Tuning a minibinder against a bacterial thioester hydrolase

The target was a bacterial acyl-CoA thioester hydrolase of the YbgC/YbaW family.

Target sequence: MLEMQIQPRFQETDALGHINNTVPAVWFESARDPLFRIFSPDLDVHNWHLIIAGYTVQFKRELFYGQSVTIKTGVRRIGSSSFTIWQEAWQQGELAVTGETTLIHFDYRARQSIPLSETHREGLRAWLIES

Starting minibinder: SLKEEYEIEVDVRGETVTARGKLLSEDDEGIRYRFVESVNGVEIVITLSIPSSQSDPEDVIRRIRKLILLSQ

Backbone model:
Amino acid sequence: MLEMQIQPRFQETDALGHINNTVPAVWFESARDPLFRIFSPDLDVHNWHLIIAGYTVQFKRELFYGQSVTIKTGVRRIGSSSFTIWQEAWQQGELAVTGETTLIHFDYRARQSIPLSETHREGLRAWLIES
Amino acid sequence: SLKEEYEIEVDVRGETVTARGKLLSEDDEGIRYRFVESVNGVEIVITLSIPSSQSDPEDVIRRIRKLILLSQ
């Protein structure tokens, strides 16, 4: 799986000393960029052909300021026009948050899905999670 | 008693996105919400699962708004 180290910021901390509950989803979004570059190498939002079809977030444990967080990102499944990204947020060896995002290769003008190319599949396969 | 439905509106790049959702389940293991929104003719399902100790309604709404924004 791809790994990204995050140092939580003080401004991301709530009054209880925990990282705000909206923050891990933002980390997950940033951690997906290497996979998005398979489809858009320059991450040009004006030439974007991916949409989210589903997004599940599960909070298991609190995250704390002052300790690094490891974001792990991988591809769980590759379909005909879609793929599923699996993500985990770890702190101090404990799994704190999980996320699963389903993305569709999509033509916004035609409002329909587009098959994944062989190039897309090869790029995604490099990050495919073994069960 | 009454089943609660939620309707959340979020401005995304000058357009209003409306998501409708409800509580799916609440038990000792956690609370699960399911929201559905329509973007570009596609229905997007957002599922949020949280521990019961973190079920402040304002916080749940804030989490869902963030997920709607991130579903772009």

None of these binders was made or tested, so every structure and binding effect described here is a prediction.

The first variant combined Q54E and L67P. The binder's loop residue Gln54 had hydrogen-bonded to target Glu62, and its helix residue Leu67 had rested against target Tyr55 and Val57. The result was a predicted loss, with no reliable binding pose. Proline probably disrupted the helix, and glutamate may have repelled Glu62.

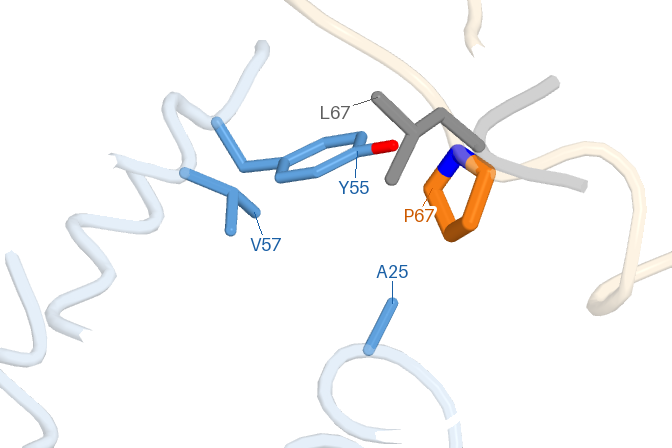
L67P beside target Ala25, Tyr55 and Val57, with the old side chain gray, the new one orange and target residues blue. These views use one predicted model apiece and draw its polar contacts as dashes; only those that persist from model to model count as bonds in the text.

V42A and I46L altered the binder strand that paired with the target. Val42 had nestled against target Ile51 and Phe106, while Ile46 had grazed target Tyr55. The pair was predicted to destabilize the complex, and the binder could not be placed with confidence. Alanine may have been too small to maintain the hydrophobic contact.

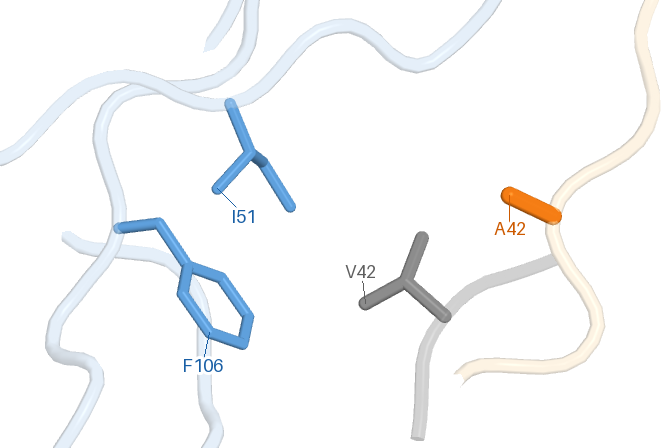
V42A overlaid on the earlier pose, with target Ile51 and Phe106.

N40H, I50T and K66Y replaced two loop residues and a helix residue, which had touched target Tyr108, Phe59 and Thr22, respectively. These substitutions were expected to hurt. No dependable pose emerged, though one possible cost was putting polar threonine beside the Phe59 ring.

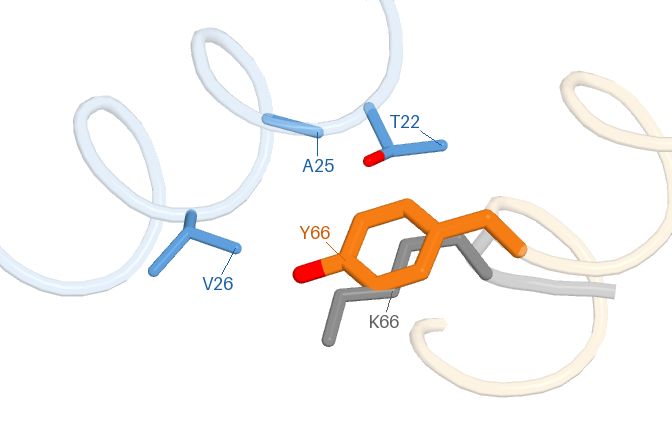
K66Y with target Thr22, Ala25 and Val26.

Next came Q54M, K66N and S71V. Gln54 had bonded to target Glu62, Lys66 had leaned on target Thr22, and Ser71, near the helix end, had brushed target Ile52. Predicted binding was essentially unchanged, so the starting design remained the current lead. Met54 and Asn66 kept the same neighbors, while Val71 settled against target Ile52 and Tyr55. Added hydrophobic contact may have offset the lost hydrogen bond.

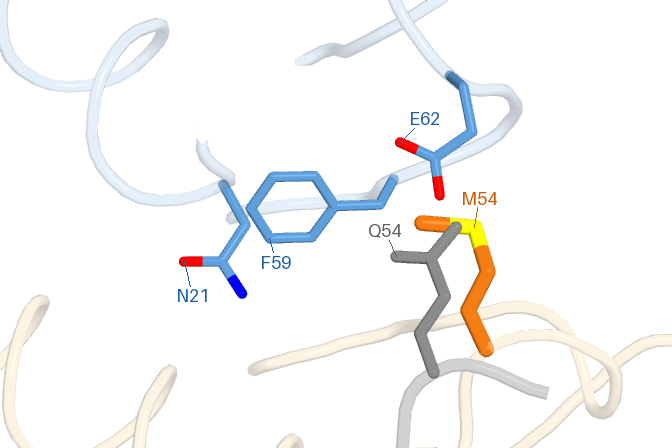
Q54M with target Asn21, Phe59 and Glu62.

V42N and S71I changed the valine lying against target Ile51 and Phe106 and the serine near target Ile52. A predicted loss followed, and the pose was uncertain. Polar asparagine probably suited that hydrophobic patch poorly, although crowding by isoleucine could also have contributed.

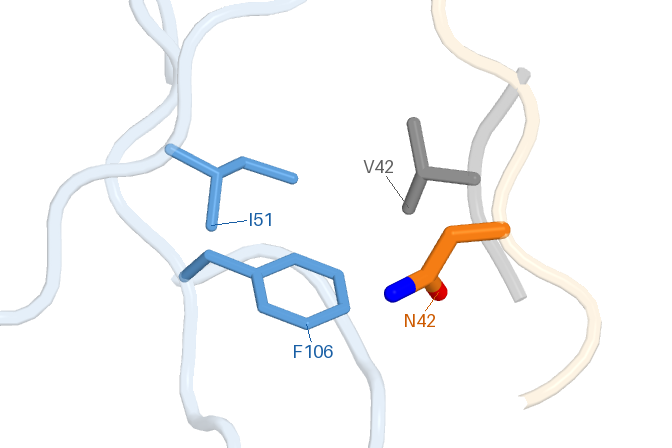
V42N with target Ile51 and Phe106.

N40K and I50L changed the loops at either end of the binder strand, where Asn40 had touched target Tyr108 and Ile50 target Phe59. This brought a large predicted gain, and the variant became the current lead. Lys40 had no stable partner, but Leu50 reached target Phe59, Lys60 and Arg61. The strand also slid along the target, so that binder Glu43 took over the backbone hydrogen bonds to target Ala53 and Tyr55. The benefit may have come from this new register, meaning which residues face each other across the paired strands.

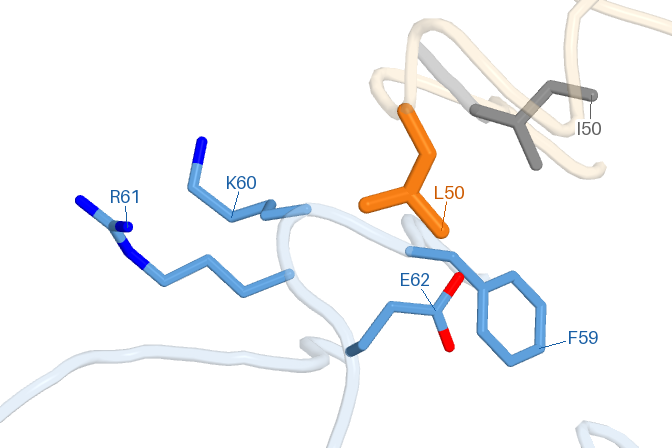
I50L with target Phe59, Lys60, Arg61 and Glu62, the old binder overlaid on the new pose.

On that background, E43D and I44E changed the newly paired Glu43 and its neighbor Ile44, which had skimmed target Tyr55. They were predicted to destabilize the complex severely, leaving no trustworthy pose. Aspartate is a poor strand former and glutamate a weaker one than isoleucine, so the strand itself may have suffered.

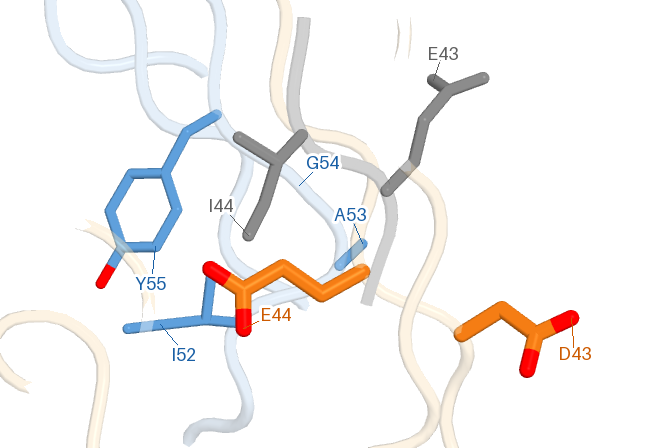
I44E and E43D overlaid on the earlier pose, with target Ile52, Ala53, Gly54 and Tyr55.

Another variant carried V45F, T47S and L50I. Val45 had made backbone bonds to target Tyr55 and Val57, and Thr47 to target Val57 and Phe59, while Leu50 had lain along target Phe59 through Arg61. The predicted loss was large. In a shifted pose, Phe45 bonded to target Val57 and Ser47 to target Tyr55, Ile50 had no lasting contact, and binder Ser49 lost its bond to target Gln58. Poorer strand pairing was a likely cause.

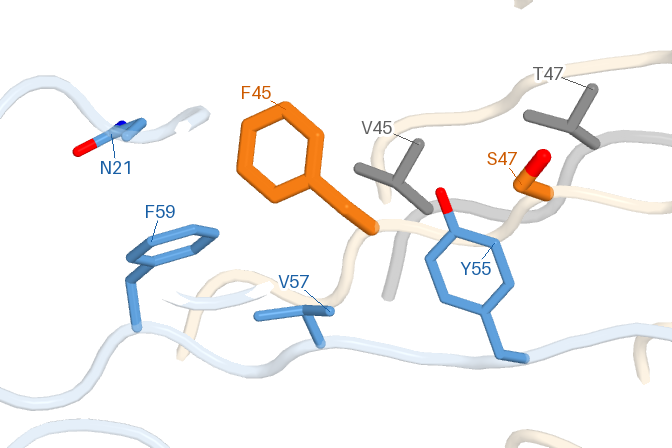
V45F and T47S in the new pose, with target Asn21, Tyr55, Val57 and Phe59.

V42I, R63Y and K66H spanned strand and helix. Val42 had lightly touched target Ile52 through Tyr55, Arg63 had met target Asn21 and Phe59, and Lys66 target Thr22. Together they were expected to hurt. Ile42 contacted target Tyr55, Tyr63 added target Thr22, Ala25 and Val57, and His66 added target Val26, but binder Leu67 lost target Val57. The mostly broader contacts did not explain the result.

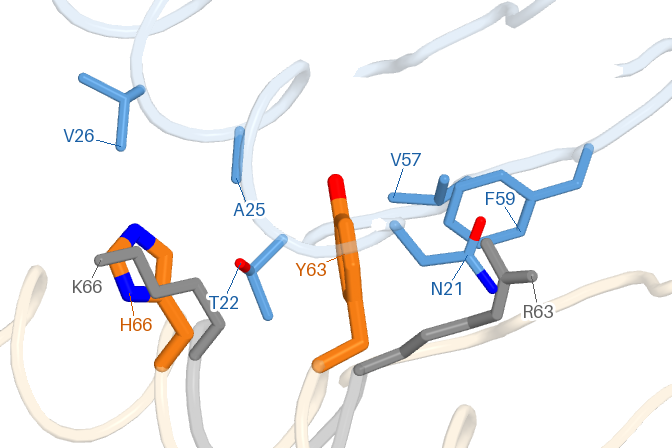
R63Y and K66H with target Asn21, Thr22, Ala25, Val26, Val57 and Phe59.

I46S, T47Y and R62T followed. Ile46 had rested on target Phe59, Thr47 had touched target Gln58 alongside its backbone bonds, and Arg62 had just reached target Asn21 and Thr22. The outcome was a steep predicted loss without a convincing pose. Serine may have removed hydrophobic support from the strand, though its effect was not isolated.

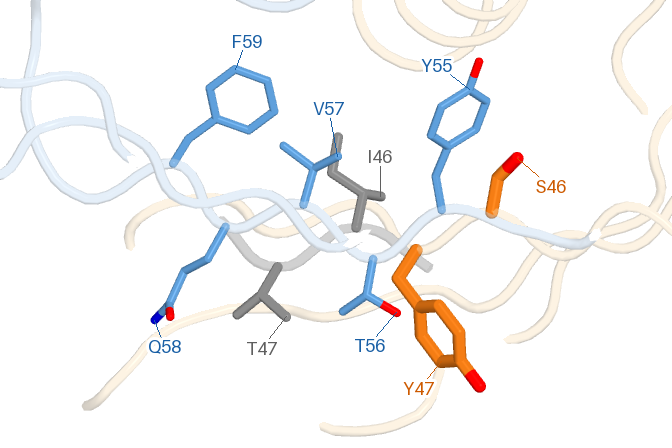
T47Y and I46S overlaid on the earlier pose, with target Tyr55 through Phe59.

T47K and S49N both sat in the paired strand. Thr47 had bonded to the backbone of target Val57 and Phe59, and Ser49 to target Gln58 and the Phe59 backbone. This variant was predicted to destabilize the complex. It adopted a different pose, pairing Lys47 with target Tyr55 and Val57, and Asn49 with target Val57 and Phe59. Both new residues favor strands less than those they replaced, which may have mattered.

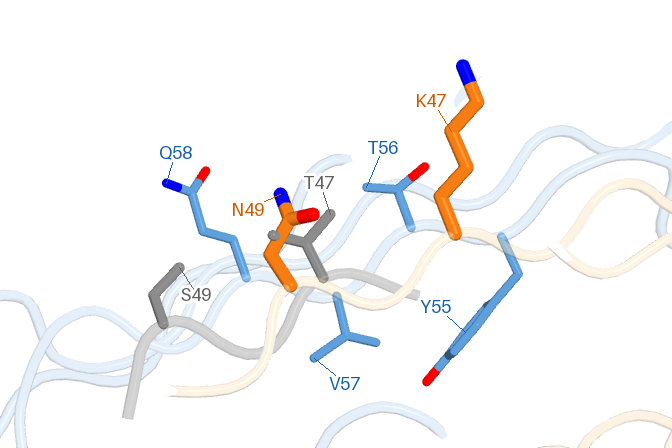
T47K and S49N in the new pose, with target Tyr55 through Gln58.

L48T and L67V shortened two leucines, Leu48 against target Phe59 and Leu67 against target Tyr55 and Val57. The changes were expected to hurt badly, and no clear binding arrangement emerged. Smaller side chains probably covered this hydrophobic surface less well, and valine is also less suited to a helix.

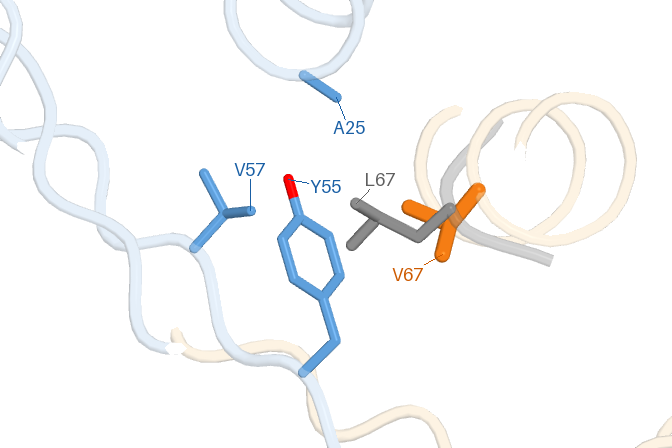
L67V with target Ala25, Tyr55 and Val57.

V45F was then paired with L50R. Val45 had touched target Thr56 besides bonding along the backbone, and Leu50 had contacted target Phe59, Lys60 and Arg61. A large predicted loss resulted, with the pose unresolved. Arginine may have been repelled by the positive charges of that target loop.

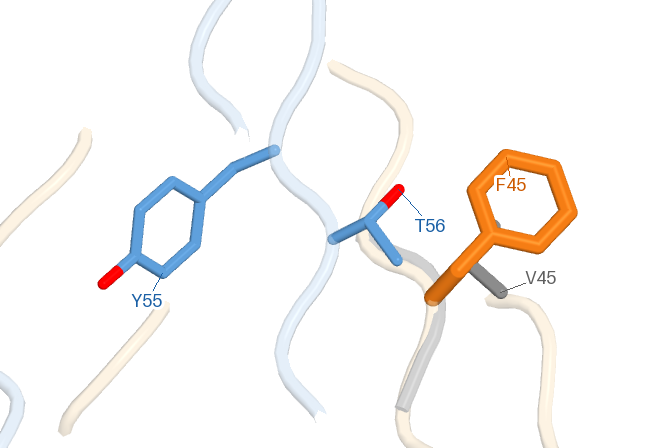
V45F with target Tyr55 and Thr56.

L50I and R63I changed the same loop leucine and the helix arginine beside target Asn21 and Phe59. They were predicted to stabilize the complex greatly, and both joined Lys40 in the current lead. Ile50 touched only Phe59, while Ile63 kept arginine's neighbors. The strand returned to its starting register, with Val45 bonded to target Ala53, and Lys40 gained contact with target Tyr108 and a backbone hydrogen bond with target Arg111. Since L50I restored the original residue, Ile63 plausibly helped, perhaps together with Lys40, by offering Phe59 an uncharged, hydrophobic partner.

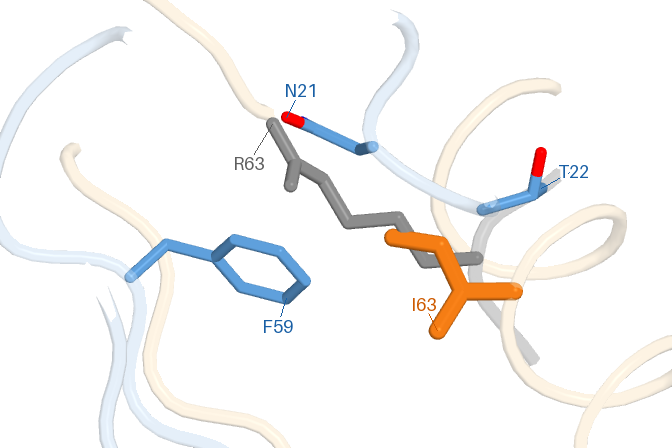
R63I with target Asn21, Thr22 and Phe59.

S49F and I63D came next. Ser49 had paired with target Val57 and Phe59 and touched Gln58, while Ile63 had sat against target Asn21 and Phe59. This was a heavy predicted loss. The binder shifted, Phe49 met target Phe59 and Lys60 without serine's backbone bonds, and Asp63 kept only Asn21. Binder Val45 and Thr47 lost backbone bonds too. Added bulk may have unsettled the pairing, and aspartate was probably a poor neighbor for the target's ring.

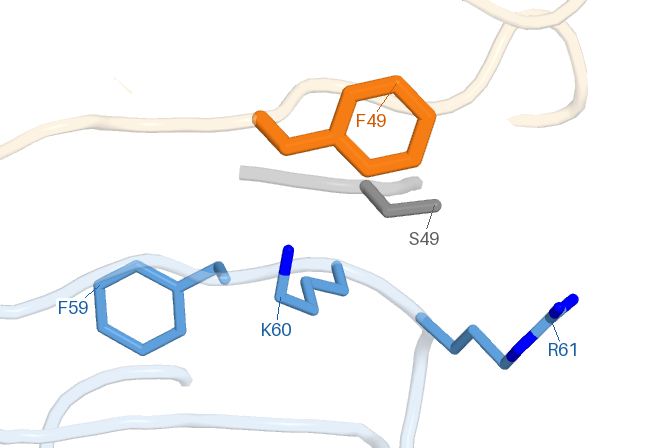
S49F in the new pose, with target Phe59, Lys60 and Arg61.

V45F, T47H and Q54R were tried together. Val45 had paired with target Ala53 and Tyr55, Thr47 with target Tyr55 and Val57, and Gln54 had hydrogen-bonded to target Glu62. The set was expected to help, and it became the current lead. Phe45 and His47 preserved the backbone bonds, Arg54 formed a salt bridge with Glu62 and a hydrogen bond to target Asn21, and Lys40 gained target Ile51. Charge pairing was the likeliest benefit, though no variant isolated it. Phe45 had appeared in two losses, but those involved other companion substitutions and began from the other register.

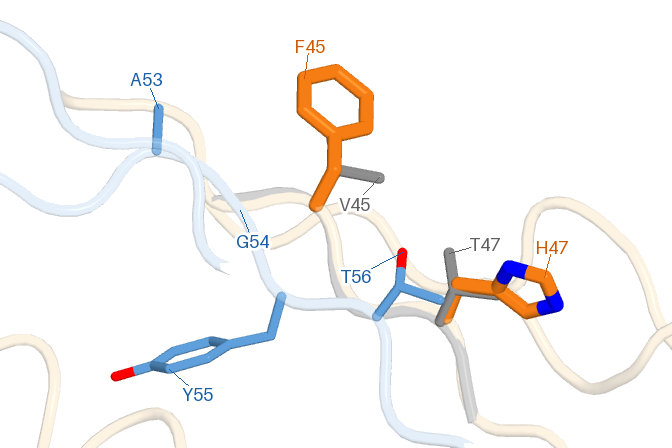
T47H and V45F with target Ala53 through Thr56.

F45K and R54E replaced the phenylalanine paired with target Ala53 and Tyr55 and the arginine bridging to target Glu62. The pair was predicted to destabilize the complex sharply. Lys45 retained the backbone bonds, but Glu54 put a negative charge close to Glu62. Binder Ile50 lost target Phe59, and binder Leu67 and Ser71 lost hydrogen bonds to target Tyr55. Repulsion was a plausible cause, consistent with the earlier variant containing Q54E.

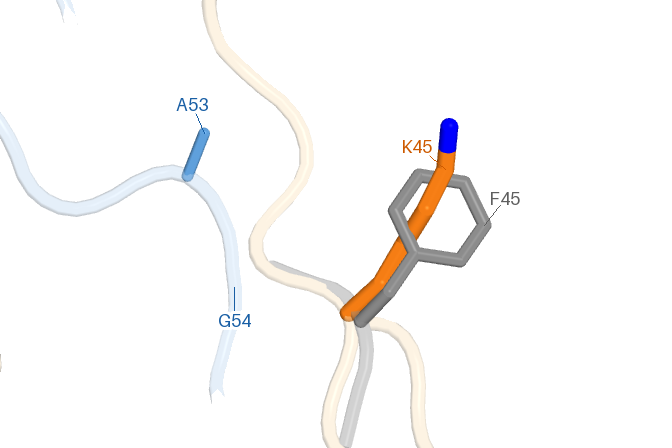
F45K with target Ala53 and Gly54.

The best design overall carried N40K, V45F, T47H, Q54R and R63I, with position 50 back at isoleucine. It showed a large predicted gain over the start, and its interface was modelled with confidence.

Final sequence: SLKEEYEIEVDVRGETVTARGKLLSEDDEGIRYRFVESVKGVEIFIHLSIPSSRSDPEDVIRIIRKLILLSQ

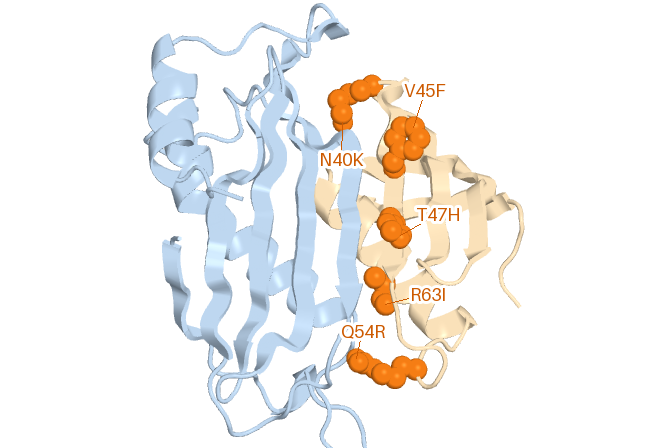
The final complex, with the target pale blue, the binder pale orange and side chains that differ from the start as orange spheres.

Taken together, the predictions favored a binder strand hydrogen-bonded to the target backbone from Ala53 to Phe59. Binder positions 45, 47 and 49 carried this pairing in the best design, where phenylalanine, histidine and a small serine were compatible with it. Around the strand they favored hydrophobic binder side chains: Val42 against target Ile51, Leu48 against Val57, Ile50 and Ile63 against Phe59, and Leu67 against Tyr55. In the binder's loops, they favored a positive Arg54 opposite target Glu62 and a long Lys40 lying against target Ile51 and Tyr108.

Because substitutions always came in groups, the warnings are inferences. On the binder, the predictions argued against negative charge at 44, 54 or 63, arginine at 50, a bulky ring at 49, smaller or polar replacements at 42, 46 and 48, and proline or valine in place of the helix's Leu67.